# Side-chain replacements in a minibinder for an N-acyl homoserine lactonase family protein

The target is an N-acyl homoserine lactonase family protein from a Chloroflexota bacterium.

Target sequence: MPRPAYSSPAVHPLHLADVVYPEGHPRYGETGPVFAFLVAHPDGSVLVDTGIGPPHELIDRLYKPVRYPLEEALAGIGLAPADVRLIINTHLHFDHCGGNQFFPGRPILVQRREHESSGAPGYTLPDWVDFPGANYQLLDGDGDLLPGLRVVATRHTPGHQSVVVDTDNGAIVIAGQATETAAEFEAEQEDSSILKLKSFRPVRVLFSHDFATWPQGLASAQL

Starting binder sequence: GLDDEFEKLAKRFANENLSVEEQVEIVKEMIKIVKEAKANGEDIDNFFKIIMKELAEYNASEEFKKELQDLVENKFSDDKDAQLIIQALGFEGI

In silico complex, binder last:
Amino acid sequence: MPRPAYSSPAVHPLHLADVVYPEGHPRYGETGPVFAFLVAHPDGSVLVDTGIGPPHELIDRLYKPVRYPLEEALAGIGLAPADVRLIINTHLHFDHCGGNQFFPGRPILVQRREHESSGAPGYTLPDWVDFPGANYQLLDGDGDLLPGLRVVATRHTPGHQSVVVDTDNGAIVIAGQATETAAEFEAEQEDSSILKLKSFRPVRVLFSHDFATWPQGLASAQL
Amino acid sequence: GLDDEFEKLAKRFANENLSVEEQVEIVKEMIKIVKEAKANGEDIDNFFKIIMKELAEYNASEEFKKELQDLVENKFSDDKDAQLIIQALGFEGI
Repeated sequence: MPRPAYSSPAVHPLHLADVVYPEGHPRYGETGPVFAFLVAHPDGSVLVDTGIGPPHELIDRLYKPVRYPLEEALAGIGLAPADVRLIINTHLHFDHCGGNQFFPGRPILVQRREHESSGAPGYTLPDWVDFPGANYQLLDGDGDLLPGLRVVATRHTPGHQSVVVDTDNGAIVIAGQATETAAEFEAEQEDSSILKLKSFRPVRVLFSHDFATWPQGLASAQL
Repeated sequence: GLDDEFEKLAKRFANENLSVEEQVEIVKEMIKIVKEAKANGEDIDNFFKIIMKELAEYNASEEFKKELQDLVENKFSDDKDAQLIIQALGFEGI
């Protein structure tokens, strides 16, 4: 049975937190999600971002997060943390890398420019990046990581990267924070990062901080 | 009160063309105000709100980033309140 020997990758959004945006943020007064994404890949499960870490005085004062534990989100799709083969961080802001510490020894693939930038004061929480057993594997620009799974350098932070996943139903883009919303993604016609992502002709684009996906009007349900 | 003094410092920090030395002195004054407020039994949440509001568009110079790192590592290594204020300055957030 030659066709059943190949299963294509699938992408599962993981809703890991809700946050309240503080004054000074463009979304002030809103509540918004924090997503990570599990790529069920034939060569092993790949976790894209890890959400917010444990309770932390600065984060909890500023964003008042309601946390949904990563291990419970994984259990909801039949996985445990031990099943995660590798991690990709889109970038190292605190709400994308905070769960990395639950994966000591596991390879964490991040852009060199992002890892270097993360040491600056105010960039992130240093202890959530530099934890016992951290195993960062540094990337330099765009790259193929597994068959049908690649990273592409995109805007937001100096080393931000988006993930492109080839599925039997077409390409799925995990934009990260290349845009904040699906509406912004659709409207953008000039930014080189967004044009780059659109050039993959994705059937779906997923965002770190938006329940909506692109094209708009479709839920981030099973893709 | 202390909130008004802190807000004036944050606005100077965000809006004036300050030398790195002047910026460091403002940070030290901010820390002093927060410690005074805590010593008085006051809630310090509003100082963090002021920082986020007034510094939303602030971009630290590379020289100033180095000075902040030095302050955390060498002057305030055991001072949790000082570290929280420094951490909040220019905190990129979500």

All structures and outcomes here are computed, and none has been checked by experiment.

## K53H and A88E

Binder Lys53, in helix 3, forms a salt bridge with target Glu23, while Ala88, in helix 5, grazes target Leu58. They become histidine and glutamate.

Predicted affinity falls sharply relative to the parent, here the starting design. The variant has no reliable modelled position on the target. A carboxylate beside hydrophobic Leu58 could be costly, but the two replacements cannot be judged separately.

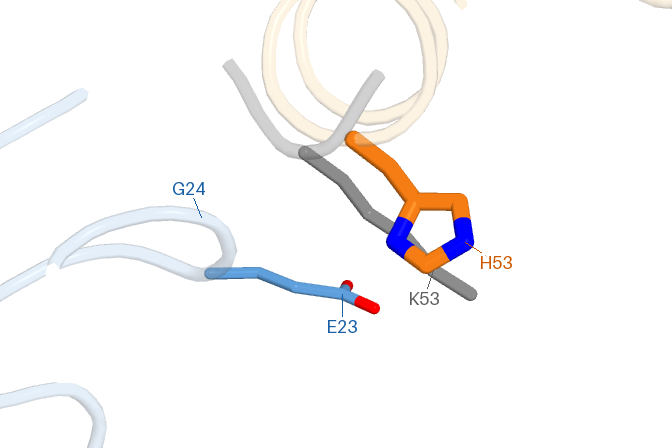
K53H near target Glu23 and Gly24, with the old side chain gray, the new one orange and target residues blue. Here and below, any dashes link polar atoms that lie close in one sampled model; the description keeps to bonds found in a majority of the models.

## D43L, I44R and E92P

Binder Ile44 packs against target Arg61, which Asp43 only brushes. Glu92, in the terminal loop, hydrogen-bonds to target His93, lies against Tyr123 and pairs its backbone with that of Gly122.

The calculation strongly disfavors this variant and finds no convincing complex. Arg44 might repel the target's arginine, and proline, which lacks an amide hydrogen, might disrupt the backbone pairing.

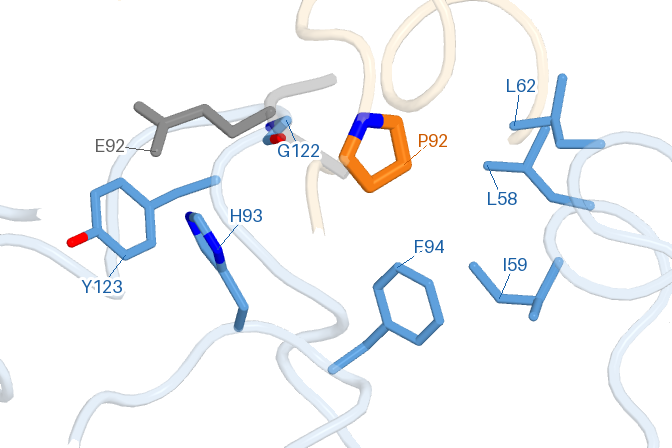
E92P beside target His93, Gly122 and Tyr123.

## L89H and E92L

Binder Leu89 has no lasting target contact, whereas Glu92 still holds target His93, Gly122 and Tyr123. They become histidine and leucine.

The modelled interface deteriorates badly, leaving the binding geometry uncertain. Leucine cannot make glutamate's side-chain hydrogen bonds, but His89 could equally be unsettling the binder's own helix 5.

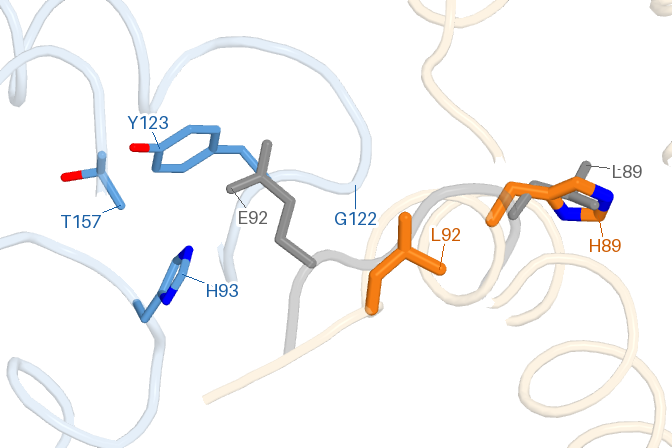
E92L and L89H with target His93, Gly122, Tyr123 and Thr157.

## I94L

The binder's last residue, Ile94, nestles among target Val19, Tyr21, Tyr63, Phe94, Asp95 and His209, and its backbone hydrogen-bonds to His25 and Tyr63. Leucine changes only its branching.

Predicted affinity is essentially unchanged, so the parent stays. Leu94 keeps the three aromatic neighbors Tyr21, Tyr63 and Phe94, plus Asp95, but loses the other contacts. Hydrophobic filling of similar size apparently suffices.

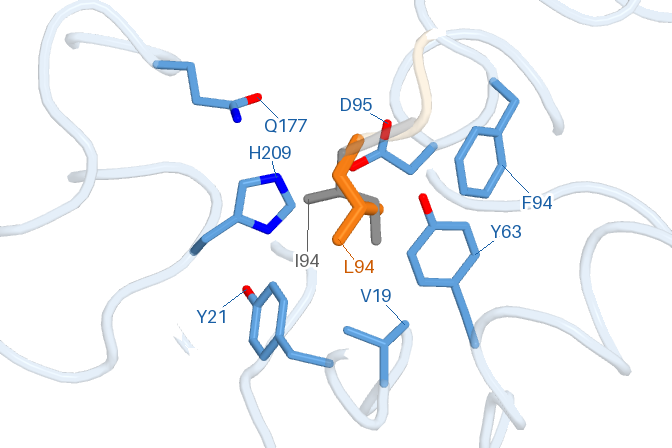
I94L among target Val19, Tyr21, Tyr63, Phe94, Asp95 and His209.

## Q69D

Binder Gln69, in helix 4, just reaches target Pro121. Aspartate is shorter and negatively charged.

The variant is level with the parent by the score and is set aside. Asp69 likewise skims Pro121, probably too lightly for its chemistry to matter.

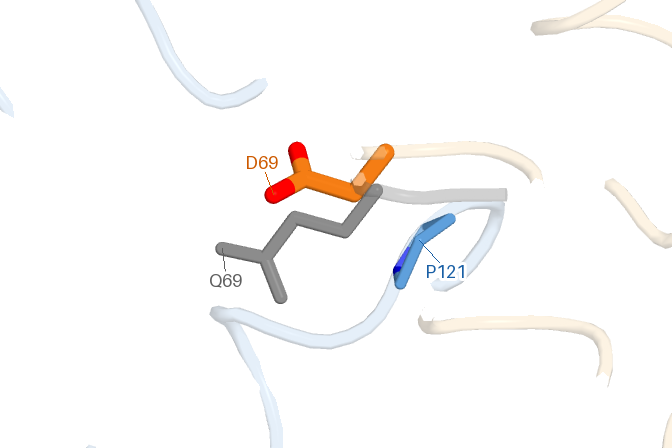
Q69D next to target Pro121.

## N15H and Q87L

Binder Asn15, in helix 1, makes no persistent target contact. Gln87, in helix 5, rests on target Leu58.

Predicted affinity rises, and this variant becomes the parent. His15 remains off the interface, while Leu87 touches both Leu58 and Leu125 of the target. A nonpolar side chain plausibly suits these leucines better than an amide, although His15 may contribute indirectly.

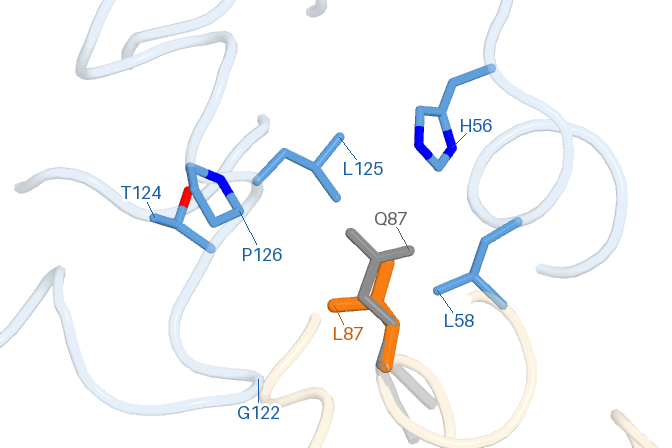
Q87L near target Leu58 and Leu125.

## A56K and L84W

Binder Ala56 sits in a loop against target Gly24, and Leu84, in helix 5, packs on target Glu57 and Leu58. Both replacements add bulk.

This variant is far inferior by the score, with no dependable placement on the target. Crowding at either site is a possible cause.

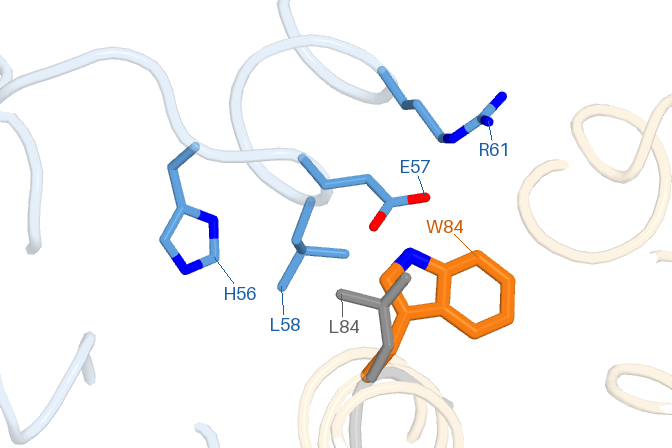
L84W beside target His56, Glu57, Leu58 and Arg61.

## K53D, L84F and F91L

Binder Lys53 pairs with target Glu23, and Leu84 meets target Glu57 and Leu58. Phe91, in the terminal loop, occupies a largely hydrophobic pocket of target Leu58, Ile59, Leu62, Phe94, Gly122 and Thr124.

Predicted affinity decreases steeply, and no clear binding mode emerges. A charge reversal, a rigid ring at 84 and reduced pocket filling arrive together, so the cause is unresolved.

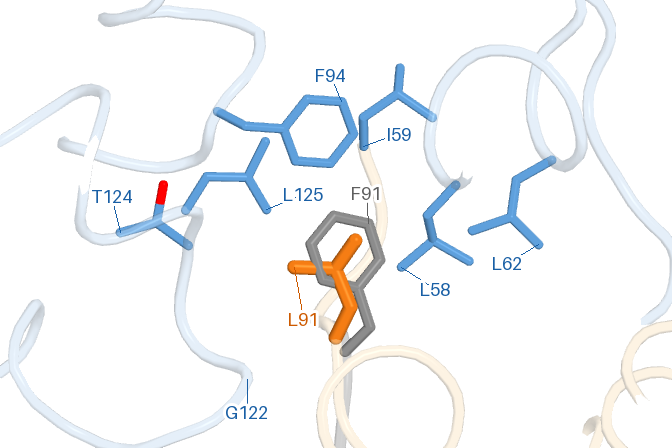
F91L among target Leu58, Ile59, Leu62, Phe94 and Thr124.

## F91I

Binder Phe91, in that same pocket, now changes alone to isoleucine.

The calculation has no real preference, and phenylalanine is retained. Ile91 touches target Phe94, Thr124 and Leu125 but no longer reaches Leu58, Ile59 or Leu62. The contacts do not explain why this loss costs so little, but an aromatic ring is evidently not obligatory.

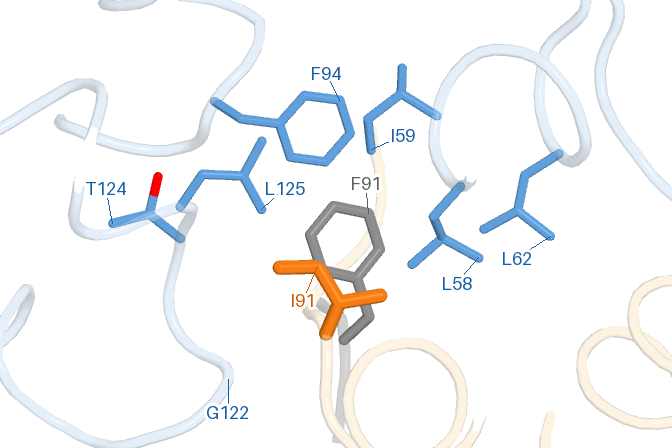
F91I with target Leu58, Ile59, Leu62, Phe94, Thr124 and Leu125.

## G90L

Binder Gly90, at the end of helix 5, makes glancing contact with target Pro121 and Gly122. Leucine gives it a side chain.

The modelled interface improves, and Leu90 is carried forward. It packs on Pro121, as binder Gln69 now does too, although a few contacts lapse, including that of binder Leu87 with target Leu125. Covering the nonpolar proline ring probably helps, and leucine may also steady the helix.

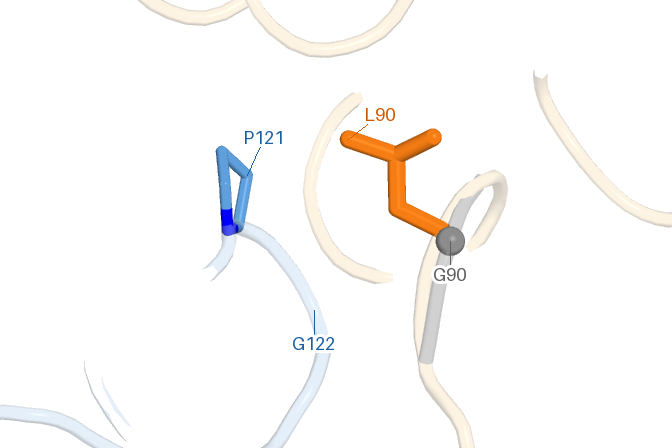
G90L beside target Pro121 and Gly122.

## L90E, G93A and I94V

Binder Leu90 covers target Pro121, and Gly93 lightly touches target Tyr63, His93 and Phe94. Ile94 fills the neighboring pocket, reaching target Val19 and His209.

Predicted affinity falls a long way. Glu90 still meets Pro121, Ala93 makes only faint contacts, and Val94 loses Val19 and His209. Leu94 lost those two harmlessly, so the cause may instead be charge against the proline, a stiffened loop or valine's smaller volume.

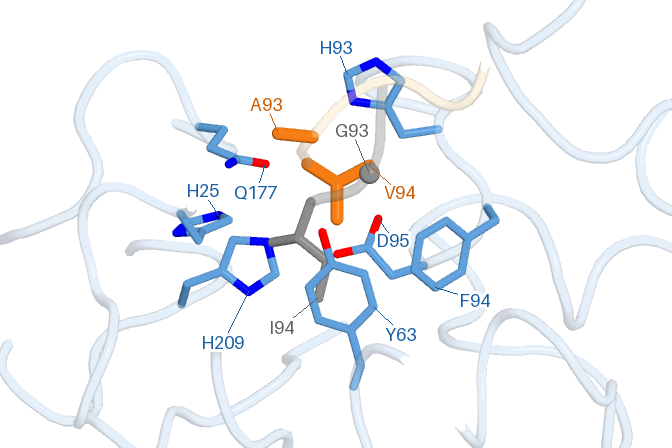
I94V and G93A near target His25, Tyr63, His93, Phe94 and Asp95.

## L84M

Binder Leu84, lying on target Glu57 and Leu58, becomes methionine.

The modelled interface is of much the same quality, and the parent stands. Met84 keeps both contacts, presumably because a flexible nonpolar chain can occupy leucine's space.

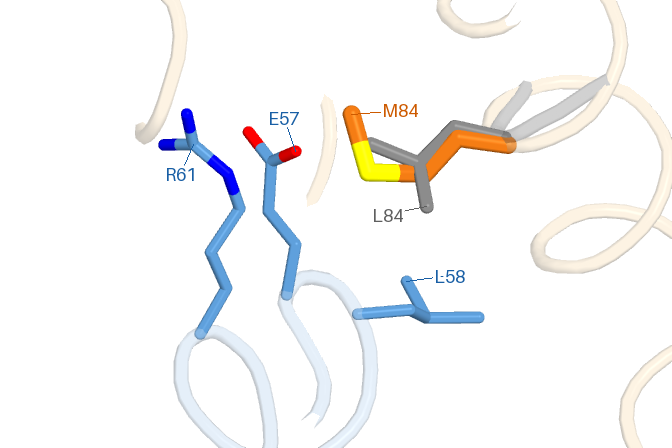
L84M with target Glu57, Leu58 and Arg61.

## I44T, D45N and F48H

Three residues of binder helix 3 surround target Arg61. Ile44 packs against it, Asp45 forms a salt bridge, and Phe48 covers both it and Leu58.

The variant is heavily disfavored by the calculation. Thr44 and His48 hydrogen-bond to Arg61, but Asn45 only packs against it, and binder Lys49 comes close to the like-charged target Lys64. The new hydrogen bonds seem a poor exchange for a charge pair and hydrophobic cover.

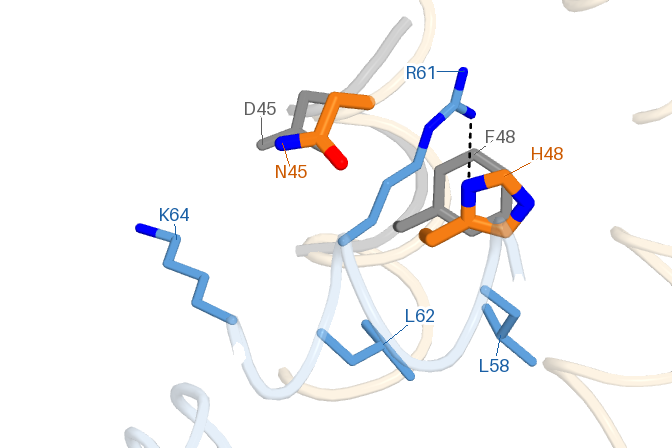
F48H and D45N near target Leu58, Arg61, Leu62 and Lys64.

## F48D, E92I and I94H

Binder Phe48 lies over target Leu58 and Arg61, Glu92 bonds to target His93 and Gly122, and Ile94 fills the pocket by target Tyr63 and Phe94.

Predicted affinity decreases drastically, and the complex cannot be modelled with confidence. Two hydrophobic anchors turn polar while a polar contact turns hydrophobic, and any of these mismatches could be responsible.

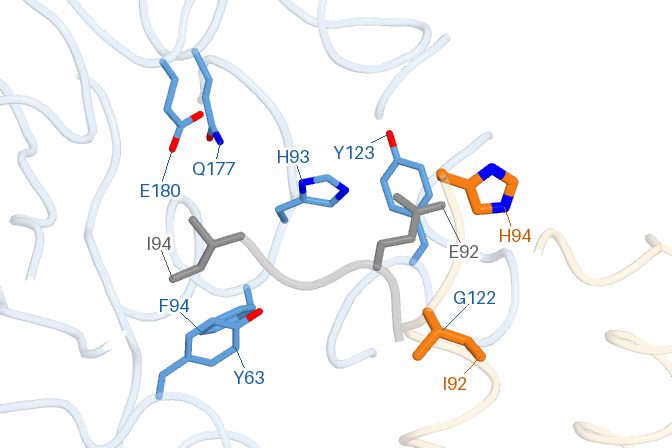
I94H and E92I, laid onto the parent's pose, near target Tyr63, His93, Phe94 and Tyr123.

## K53D

Binder Lys53, the salt-bridge partner of target Glu23, now becomes aspartate on its own.

Predicted affinity holds about steady, and the parent is kept. Asp53 still touches Glu23, and binder Lys49 gains a contact with it, perhaps compensating. The salt bridge appears dispensable, so its loss alone is unlikely to explain the earlier results with K53H or K53D.

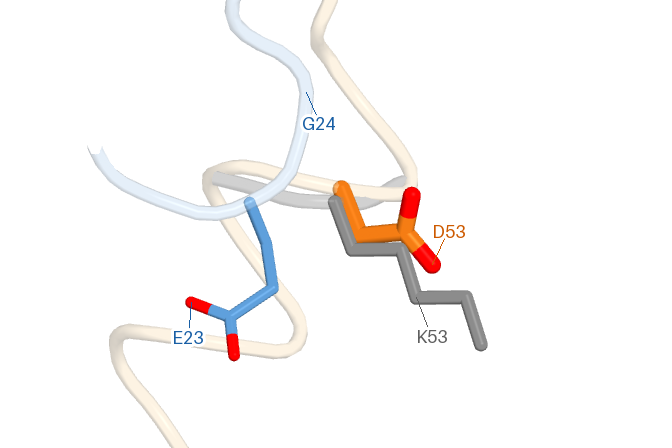
K53D near target Glu23 and Gly24.

## F13L, V27A and F91W

Binder Phe13 and Val27, in helices 1 and 2, have no sustained target contacts. Phe91 touches target Leu58, Ile59, Leu62, Phe94, Thr124 and Leu125.

Predicted affinity increases, and all three replacements are kept. Trp91 preserves those contacts, adds target Gly122 and hydrogen-bonds to target Tyr63, while binder Glu92 lets go of target His93. The larger ring with its hydrogen-bond donor is the likeliest contributor, though Leu13 and Ala27, still off the interface, are not tested separately.

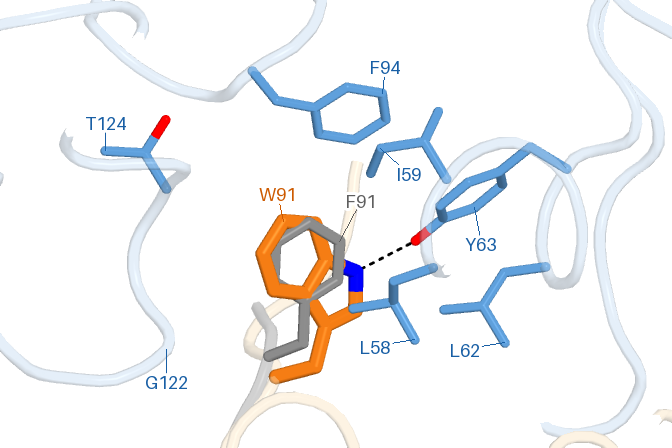
F91W among target Leu58, Ile59, Leu62, Tyr63, Phe94, Gly122 and Thr124.

## What the predictions favor

The best design combines F13L, N15H, V27A, Q87L, G90L and F91W. It is far superior to the start by the score, and its interface is modelled with confidence.

Final binder sequence: GLDDEFEKLAKRLAHENLSVEEQVEIAKEMIKIVKEAKANGEDIDNFFKIIMKELAEYNASEEFKKELQDLVENKFSDDKDAQLIILALLWEGI

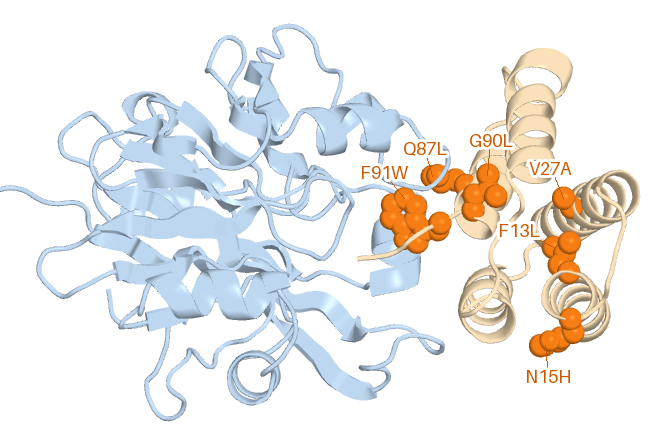
The final complex, with the target pale blue, the binder pale orange and side chains that differ from the start as orange spheres.

The predictions favor hydrophobic side chains in the binder's terminal loop. Tryptophan at 91 spans the pocket beside target Leu58, Ile59 and Leu62 and bonds to Tyr63, while isoleucine or leucine at 94 suits the adjoining aromatic pocket. Between them, Glu92 pairs its backbone with target Gly122 and Gly93 leaves the loop flexible.

Helix 5 does well with leucine or methionine at 84, leucine at 87 against target Leu58, and leucine at 90 over target Pro121. In helix 3, Ile44, Asp45 and Phe48 give target Arg61 nonpolar cover and a countercharge. Positions 53 and 69 tolerate aspartate.

Changes to avoid, on evidence that comes only from combined replacements, are polar residues at 44, 48, 90 or 94, loss of the charge at 45, aromatic rings at 84, and proline or aliphatic side chains at 92.